Interviewer: Only one tryptophan sits in this binding site, on a target helix beside a valine, a tyrosine, an arginine and a threonine. The target is a YopX-like protein from unclassified Caudoviricetes, and the binder is a small helical protein of 89 residues. Which sequences do we need in front of us?

Designer: Here is the target, which may be one domain of a longer protein: MRQTEFRGWCDRDDEWRYGYYVTDGKVHEIMTHIEDCVMYASQVDIESIGQFTAVLDKDGTKIFEGDKVESYHFTDTKGKHHFINHIVTWSDKFNGWFMQGEYDTTGEDGSIQLWVYMRTNRHSAKVVGNIHQ
And here is the binder as it starts out: MPTYSEELEDAEEILREVFGDDDEAVEQVLDYLRAFAAAVKPGDSTSEIIAELIRYLEDDLGLSPRKIETVLSIFRLMYLFLLNMNLNN

Modelled complex:
């Protein structure tokens, strides 16, 4: 079954809300299912709204639009492991999710398709934050 | 932790999934990635390298934009790995 889920930051309660995105163009809400037959609508910041990518990280955490994902990069000559971060972004051009390197800002060519990224990084990829805090 | 050989194995799997029965295209792309790995040096221009790869994929191989973007994604992952190998030398 294909999952469709959104999140948004609720300033009033200082926390994320997860569920269905509803808007009339001016007010932006996340409708959360909290009990049998009960939905609760929360007003959220429009800039914080992000979609679930349908992909889970190594620990089973849902990867959302705007998430910061850490993955293994390399091991140095002293045996120390180094990690690198990517931001989950949407590409209108390709209608798909991409991983934008935090340190690689070459602009037009710095993105990696999420599904390709996960084929090599599934075992180390971990959500460590997001662009909204 | 993966090695360059393991990264190439992952790349081959992805390419075969995308290109299907077109074994020649898969091998041509893999040969390009191997040749690049042997030639890459610190200080090389990333944008020029990407531009040359796009020209090869589009002009020489005639790949569709979607296939080109998949190859670019593979290349960017491998390029990050290759830079790390050079730093460890």
């Amino acid at each position: 079954m294909r999952q469709t889920e959104f999140r948004g930051w609720c300033d009033r309660d200082d926390e994320w809300r997860y569920g269905y995105y509803v808007t009339d163009g001016k007010v932006h809400e996340i409708m959360t299912h909290i009990e049998d037959c009960v939905m609760y609508a929360s007003q959220v910041d429009i800039e914080s709204i992000g979609q679930f990518t349908a992909v889970l990280d190594k620990d089973g955490t849902k990867i959302f639009e705007g998430d910061k994902v850490e993955s293994y990069h390399f091991t140095d000559t002293k045996g120390k492991h180094h990690f690198i971060n990517h931001i989950v972004t949407w590409s209108d051009k390709f209608n798909g999710w991409f991983m934008q390197g935090e340190y690689d800002t070459t602009g037009e060519d710095g993105s990696i398709q999420l599904w390709v990224y996960m084929r090599t990084n599934r075992h180390s990829a971990k959500v460590v934050g997001n662009i909204h805090q | 932790m993966p090695t360059y050989s393991e990264e190439l194995e992952d790349a081959e799997e992805i390419l075969r999934e995308v290109f299907g029965d077109d074994d020649e295209a898969v091998e041509q792309v893999l040969d390009y990635l191997r040749a690049f790995a042997a030639a890459v040096k610190p200080g090389d221009s990333t944008s020029e390298i990407i531009a040359e790869l796009i020209r090869y994929l589009e002009d020489d191989l005639g790949l569709s934009p979607r296939k080109i973007e998949t190859v670019l994604s593979i290349f960017r992952l491998m390029y990050l790995f290759l830079l790390n190998m050079n730093l460890n030398n």
The tryptophan is W115. Around it lie V116, Y117, R119 and T120 of the same helix, a loop running from D109 to Q113, and strand residues Y72, H73 and F74. The binder meets them mostly with helix 1 and helix 4. Structures and verdicts alike are computed, not measured: a model predicts each complex, and its ratings of the interfaces are compared.

Interviewer: The starting design is the first incumbent. What happens with M1Q + E17Q + L77F?

Designer: This variant is expected to be a much weaker binder, so the incumbent stays. In the incumbent, M1 touches the target's Y72 and H81, E17 forms a salt bridge with R119, and L77 in helix 4 rests against I112 and V116. The model can't place the variant with confidence, so there are no new contacts to read. Glutamine has no charge to offer R119, which may contribute, but the three edits can't be separated.

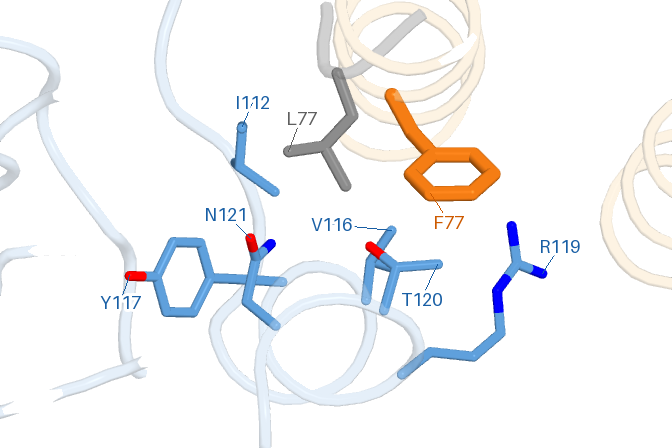
Close-up of L77F, with the old side chain in gray, the new one in orange and target residues including I112, V116 and Y117 in blue. Throughout, dashed lines are the polar contacts of just the one model drawn; the description keeps to bonds found in a majority of the models.

Interviewer: Next, three helix 4 edits on the same incumbent: R66Q + R76K + N88A?

Designer: The modelled interface improves, and all three edits are carried forward. R66 has only a slight contact with F94; Q66 lightly touches K93, F94 and Q113. R76 bonds to the backbones of D109 and S111, while K76 keeps just the S111 bond and its contact with I112. N88 gives up its contacts with F74 and D76 and a bond to T75's backbone. The list gets shorter overall, so the contacts don't explain the gain.

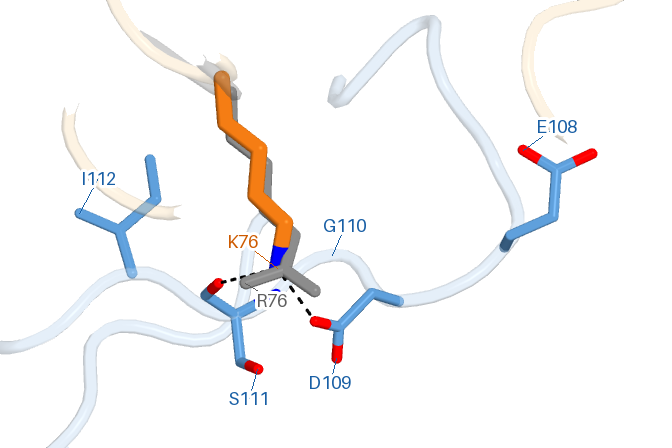
Close-up of R76K with target residues D109, G110, S111 and I112.

Interviewer: D10E + E12R + T70S. Does it hold up against the new incumbent?

Designer: It is expected to reduce affinity sharply, and none of it is kept. D10, near the target's R119, T120 and R122, becomes E10 and gains a salt bridge with R122. Position 12 has no steady contact either way. S70 still bonds to Q113 but no longer packs on W115, and V18 loses W115 too. Less contact with the tryptophan is a possible reason; which edit is responsible remains open.

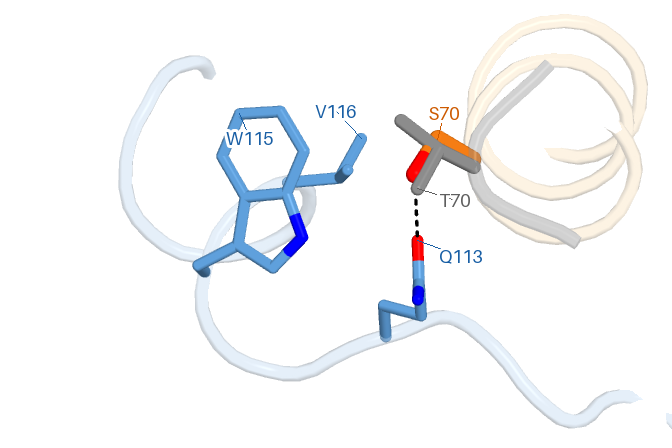
Close-up of T70S with target residues Q113, W115 and V116.

Interviewer: What about D10E again, now in D10E + S73P + L80K?

Designer: The modelled interface deteriorates badly, and the incumbent holds. S73 touches I112 and V116 and bonds to the backbone of Q113; L80 leans on H73. With the edits in place, no trustworthy pose emerges. Proline inside a helix removes a backbone hydrogen that helices normally use, so S73P is a plausible culprit, though the other two edits may share the blame.

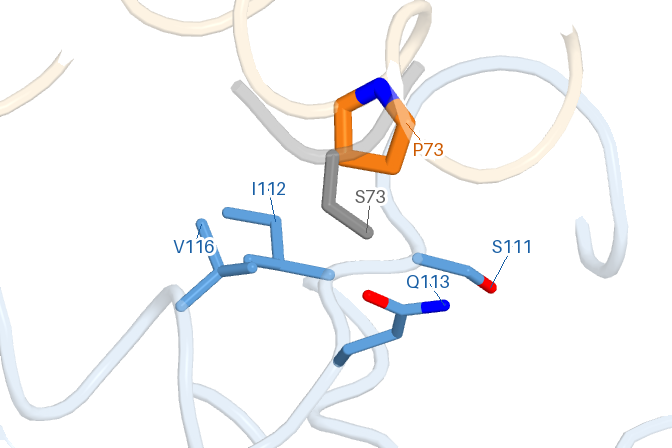
Close-up of S73P with target residues S111, I112, Q113 and V116.

Interviewer: A single edit this time, L77N?

Designer: A much weaker binder is expected, and here the loss belongs to one edit. In the incumbent, L77 nestles against I112, V116, Y117 and T120. The model finds no reliable placement for the asparagine version. The likely reason is polarity: an amide replaces a greasy side chain in a largely greasy patch.

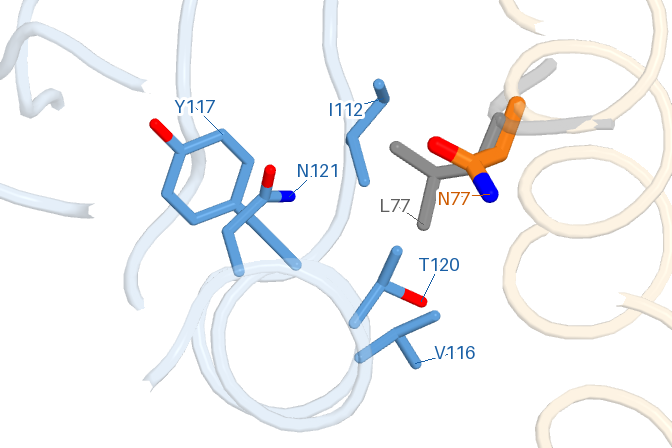
Close-up of L77N, laid onto the earlier design's pose, with target residues I112, V116, Y117 and T120.

Interviewer: And E17H + E69Y + L77Y?

Designer: This one is also expected to reduce affinity by a wide margin, and the incumbent is unchanged. It replaces E17, the salt-bridge partner of R119; E69, which lies against F94, F98 and Q113; and L77 with its helix contacts. Again the binder has no dependable pose. Tyrosine is bulkier than leucine and may not fit at 77, but with three edits at once that stays a guess.

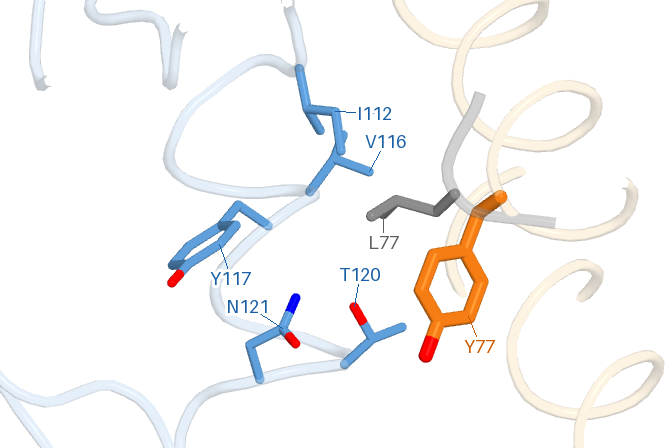
Close-up of L77Y with target residues I112, V116, Y117 and T120.

Interviewer: Now a charge reversal in helix 1, E7K?

Designer: The variant is expected to be a stronger binder, and K7 joins the incumbent. E7 merely packs against T120, whereas K7 hydrogen-bonds to the backbone of Y72 and to N121. The pose shifts, and contacts from P2 to Y72, V18 to W115 and T46 to T106 disappear. The new bonds may outweigh those losses.

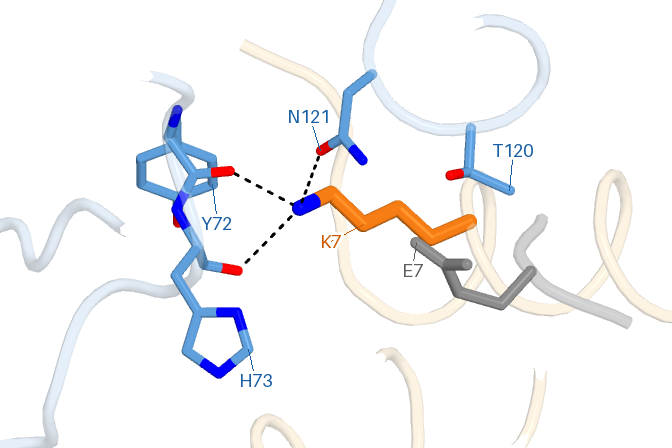
Close-up of E7K with target residues Y72, H73, T120 and N121.

Interviewer: Y79R, further along helix 4?

Designer: It makes no real difference to predicted affinity, so the incumbent stays. Neither Y79 nor R79 has a steady target contact. The pose moves all the same: K7 drops both its hydrogen bonds and M1 leaves Y72, while E17 reaches W115, N84 reaches H73 and A88 reaches F74. Those gains and losses may roughly cancel.

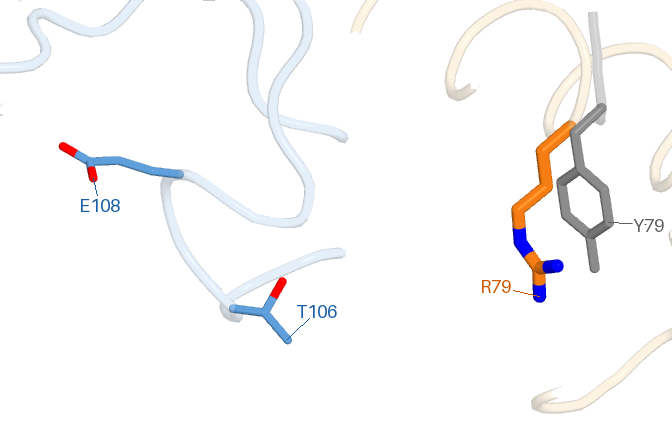
Close-up of Y79R with target residues T106 and E108.

Interviewer: T70Y puts an aromatic ring beside the tryptophan. How does that do?

Designer: The modelled interface deteriorates severely, and T70 remains. The threonine bonds to Q113 through both its backbone and its side chain, and packs on W115. Y70 still packs on both residues, but the bonds to Q113 are gone, as are K7's to Y72 and N121. Tyrosine's size is the probable problem.

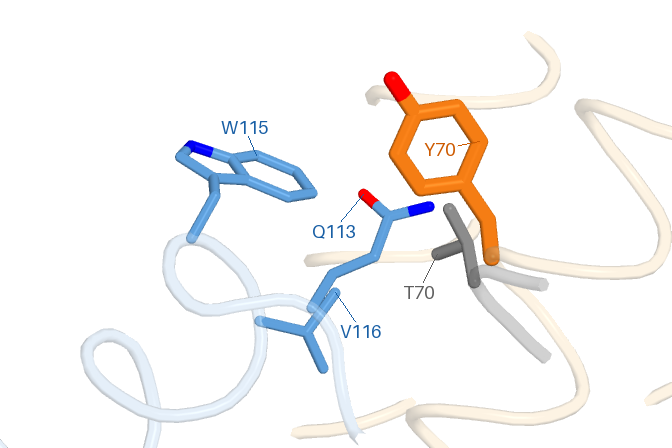
Close-up of T70Y with target residues Q113, W115 and V116.

Interviewer: A gentler edit, I14V in helix 1?

Designer: Predicted affinity stays about where it is, and I14 is retained. V14 keeps all three contacts of the isoleucine, with W115, V116 and R119. Both side chains are greasy and branched, which probably explains the tolerance. K7's hydrogen bonds vanish here as well, without a clear penalty.

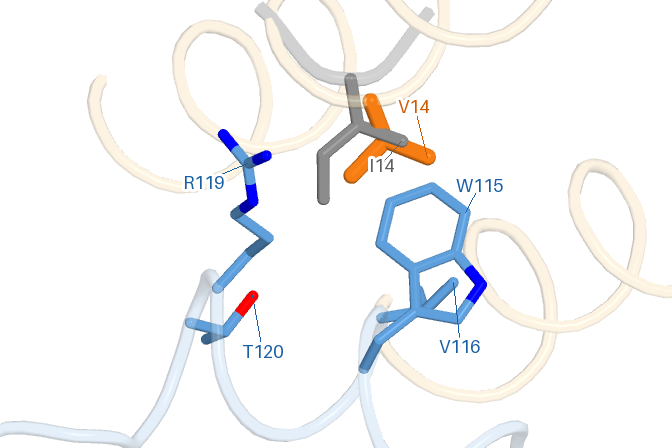
Close-up of I14V with target residues W115, V116, R119 and T120.

Interviewer: E69L + K76R + L77G?

Designer: A far weaker binder is expected, and nothing carries over. The incumbent has E69 against F94, F98 and Q113, K76 on G110 and I112 with a bond to S111's backbone, and L77 on I112 and Y117. The variant has no confident placement. Glycine has no side chain to fill the space at 77, a likely contributor, though the edits come as a set.

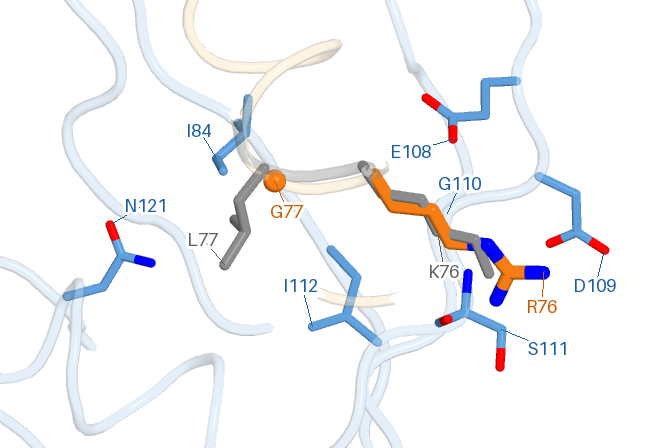
Close-up of K76R and L77G, laid onto the earlier design's pose, with target residues D109, G110, S111 and I112.

Interviewer: T70S has appeared before in company. On its own, against this incumbent?

Designer: Alone, it is expected to enhance affinity, and S70 is carried forward. Serine keeps the bonds to Q113 and the contact with W115, and adds a hydrogen bond to W115. P2 gains Y72 and F74, while K7 loses its bonds. A smaller side chain that keeps the hydroxyl seems to suit this spot. The earlier failure, then, can't simply be charged to S70, though the incumbent was different then.

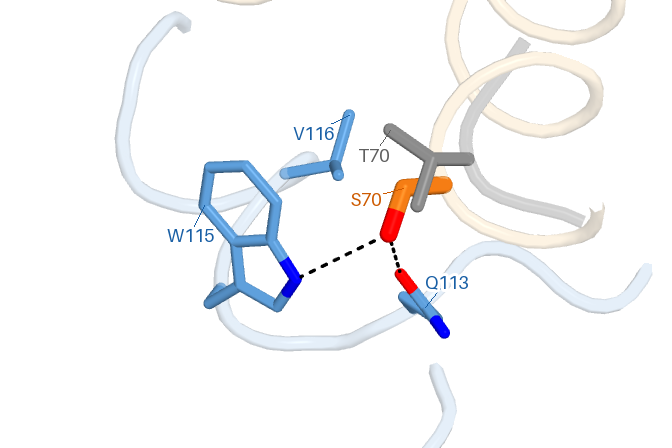
Close-up of T70S with target residues Q113, W115 and V116.

Interviewer: S73L + M85Y + N89F, three larger side chains?

Designer: The expected result is a steep drop in affinity, so the incumbent stands. S73 bonds to the backbone of Q113 and touches I112 and V116, M85 packs on F74, and N89 only grazes T77. The model has no confident pose for the variant. Leucine can't replace serine's hydrogen bond, which may matter, but the trio hides each edit's share.

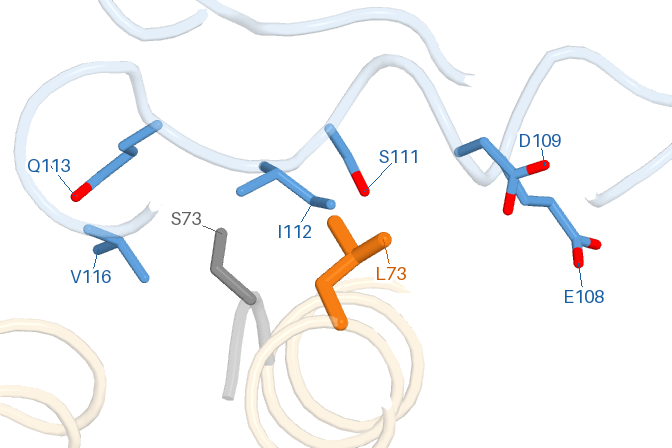
Close-up of S73L with target residues D109, S111, I112, Q113 and V116.

Interviewer: L77V + N84G + L87K?

Designer: The modelled interface improves, and all three edits enter the incumbent. L77 touches only I112 at this stage; V77 touches I112, Y117 and T120. G84 gives up side-chain packing on H73 and F74 but bonds to H73 through its backbone. K87 gains F74. Elsewhere, D10 forms a salt bridge with R122, and S70 loses W115. Valine's greasy character suits the patch at 77, but no single edit can claim the gain.

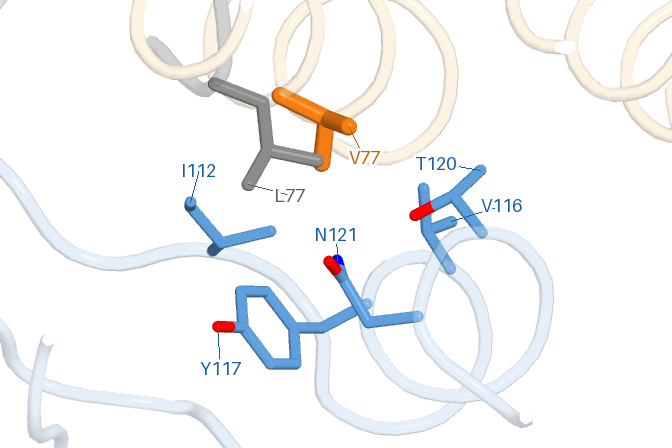
Close-up of L77V with target residues I112, V116, Y117 and T120.

Interviewer: D10S + Q66H + K76I, touching both helices?

Designer: Much lower affinity is expected, and the incumbent keeps all three original residues. S10 loses the salt bridge with R122. H66 still packs on F94 but loses its bonds to F94's backbone and Q113. I76 packs on Y103, G110 and I112, yet gives up the salt bridge with D109 and the bonds to the D109 and S111 backbones. Lost charge pairing is a reasonable explanation for the set as a whole.

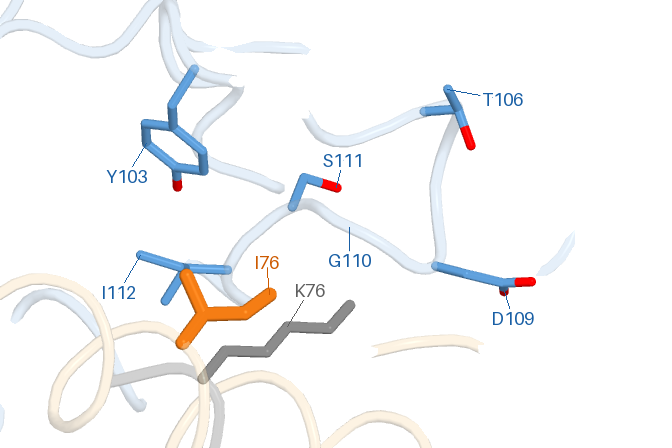
Close-up of K76I with target residues Y103, D109, G110, S111 and I112.

Interviewer: I14P + K76R + L80F?

Designer: This, too, is expected to be a far weaker binder, and the incumbent survives. P14 loses V116. R76 keeps its bonds to the D109 and S111 backbones but not the salt bridge with D109 or the contact with I112. F80 holds on to H73 and Y103. D10 also loses R122. Proline within helix 1 is a likely disturbance, but it isn't tested alone.

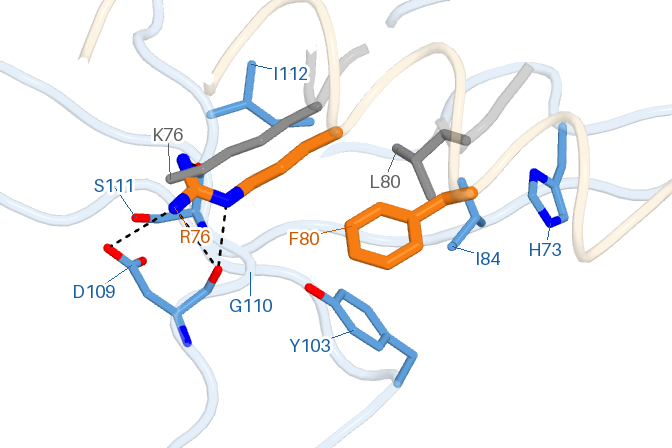
Close-up of K76R and L80F with target residues H73, Y103, D109, S111 and I112.

Interviewer: V77P, by itself?

Designer: The modelled interface deteriorates greatly, and V77 stays. P77 touches only I112, losing Y117 and T120. The damage spreads: K7 loses T120, D10 loses R122 and E17 loses W115. Proline's poor fit within a helix is the probable cause.

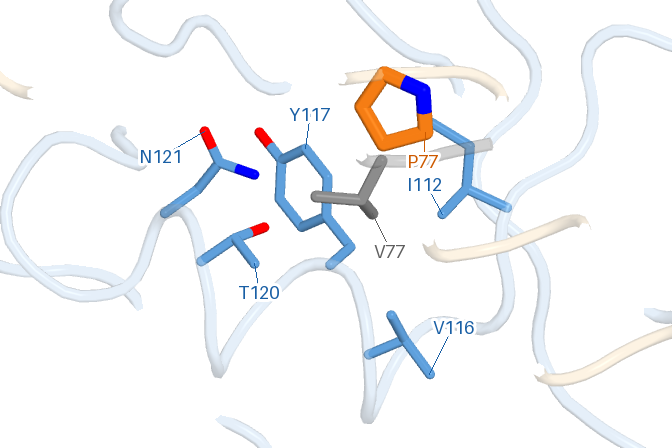
Close-up of V77P with target residues I112, V116, Y117 and T120.

Interviewer: E17N + A88L + N89I?

Designer: Predicted affinity barely moves, so the incumbent is kept. N17 stays on W115 but loses the salt bridge with R119. L88 has no steady contact, and I89 newly packs on Y103. G84 and K87 lose H73 and F74. The I89 contact may offset some losses, though the set doesn't reveal the balance.

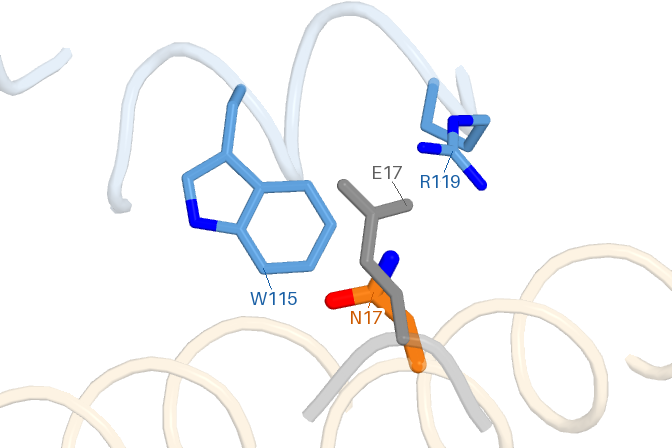
Close-up of E17N with target residues W115 and R119.

Interviewer: Which design leads overall, then?

Designer: The incumbent with E7K + R66Q + T70S + R76K + L77V + N84G + L87K + N88A, which is expected to bind far more strongly than the start: MPTYSEKLEDAEEILREVFGDDDEAVEQVLDYLRAFAAAVKPGDSTSEIIAELIRYLEDDLGLSPQKIESVLSIFKVMYLFLLGMNKAN

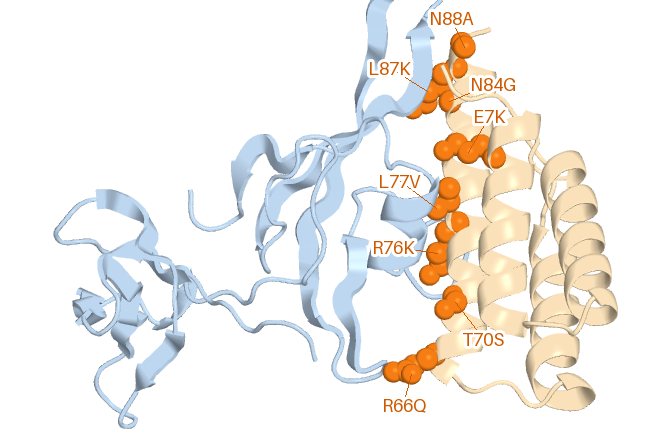
The whole final complex, with the target in pale blue, the binder in pale orange and the side chains that differ from the start as orange spheres.

Interviewer: What does this target want from a binder?

Designer: The predictions favor a compact, greasy side chain at 77, against I112, Y117 and T120. Leucine and valine both serve; asparagine and proline fail alone, and phenylalanine, tyrosine and glycine appear only in failing sets. Position 70 favors a small hydroxyl side chain beside Q113 and W115: serine gains alone, tyrosine fails alone.

At 73, serine is worth keeping for Q113's backbone, since proline and leucine appear only in losing sets. At 76, lysine suits D109, S111 and I112, though its advantage over arginine is never isolated. Position 14 accepts isoleucine or valine against W115 and V116.

Acids at 10 and 17 can pair with R122 and R119, but the evidence is mixed: E10 makes its salt bridge in a failing set, and N17 sits in a neutral one. K7 helps, although its bonding partners keep changing. G84 and K87, near H73 and F74, arrive in a winning set without individual proof. Above all, avoid proline within the contacting helices, and bulk at 70 or polarity at 77.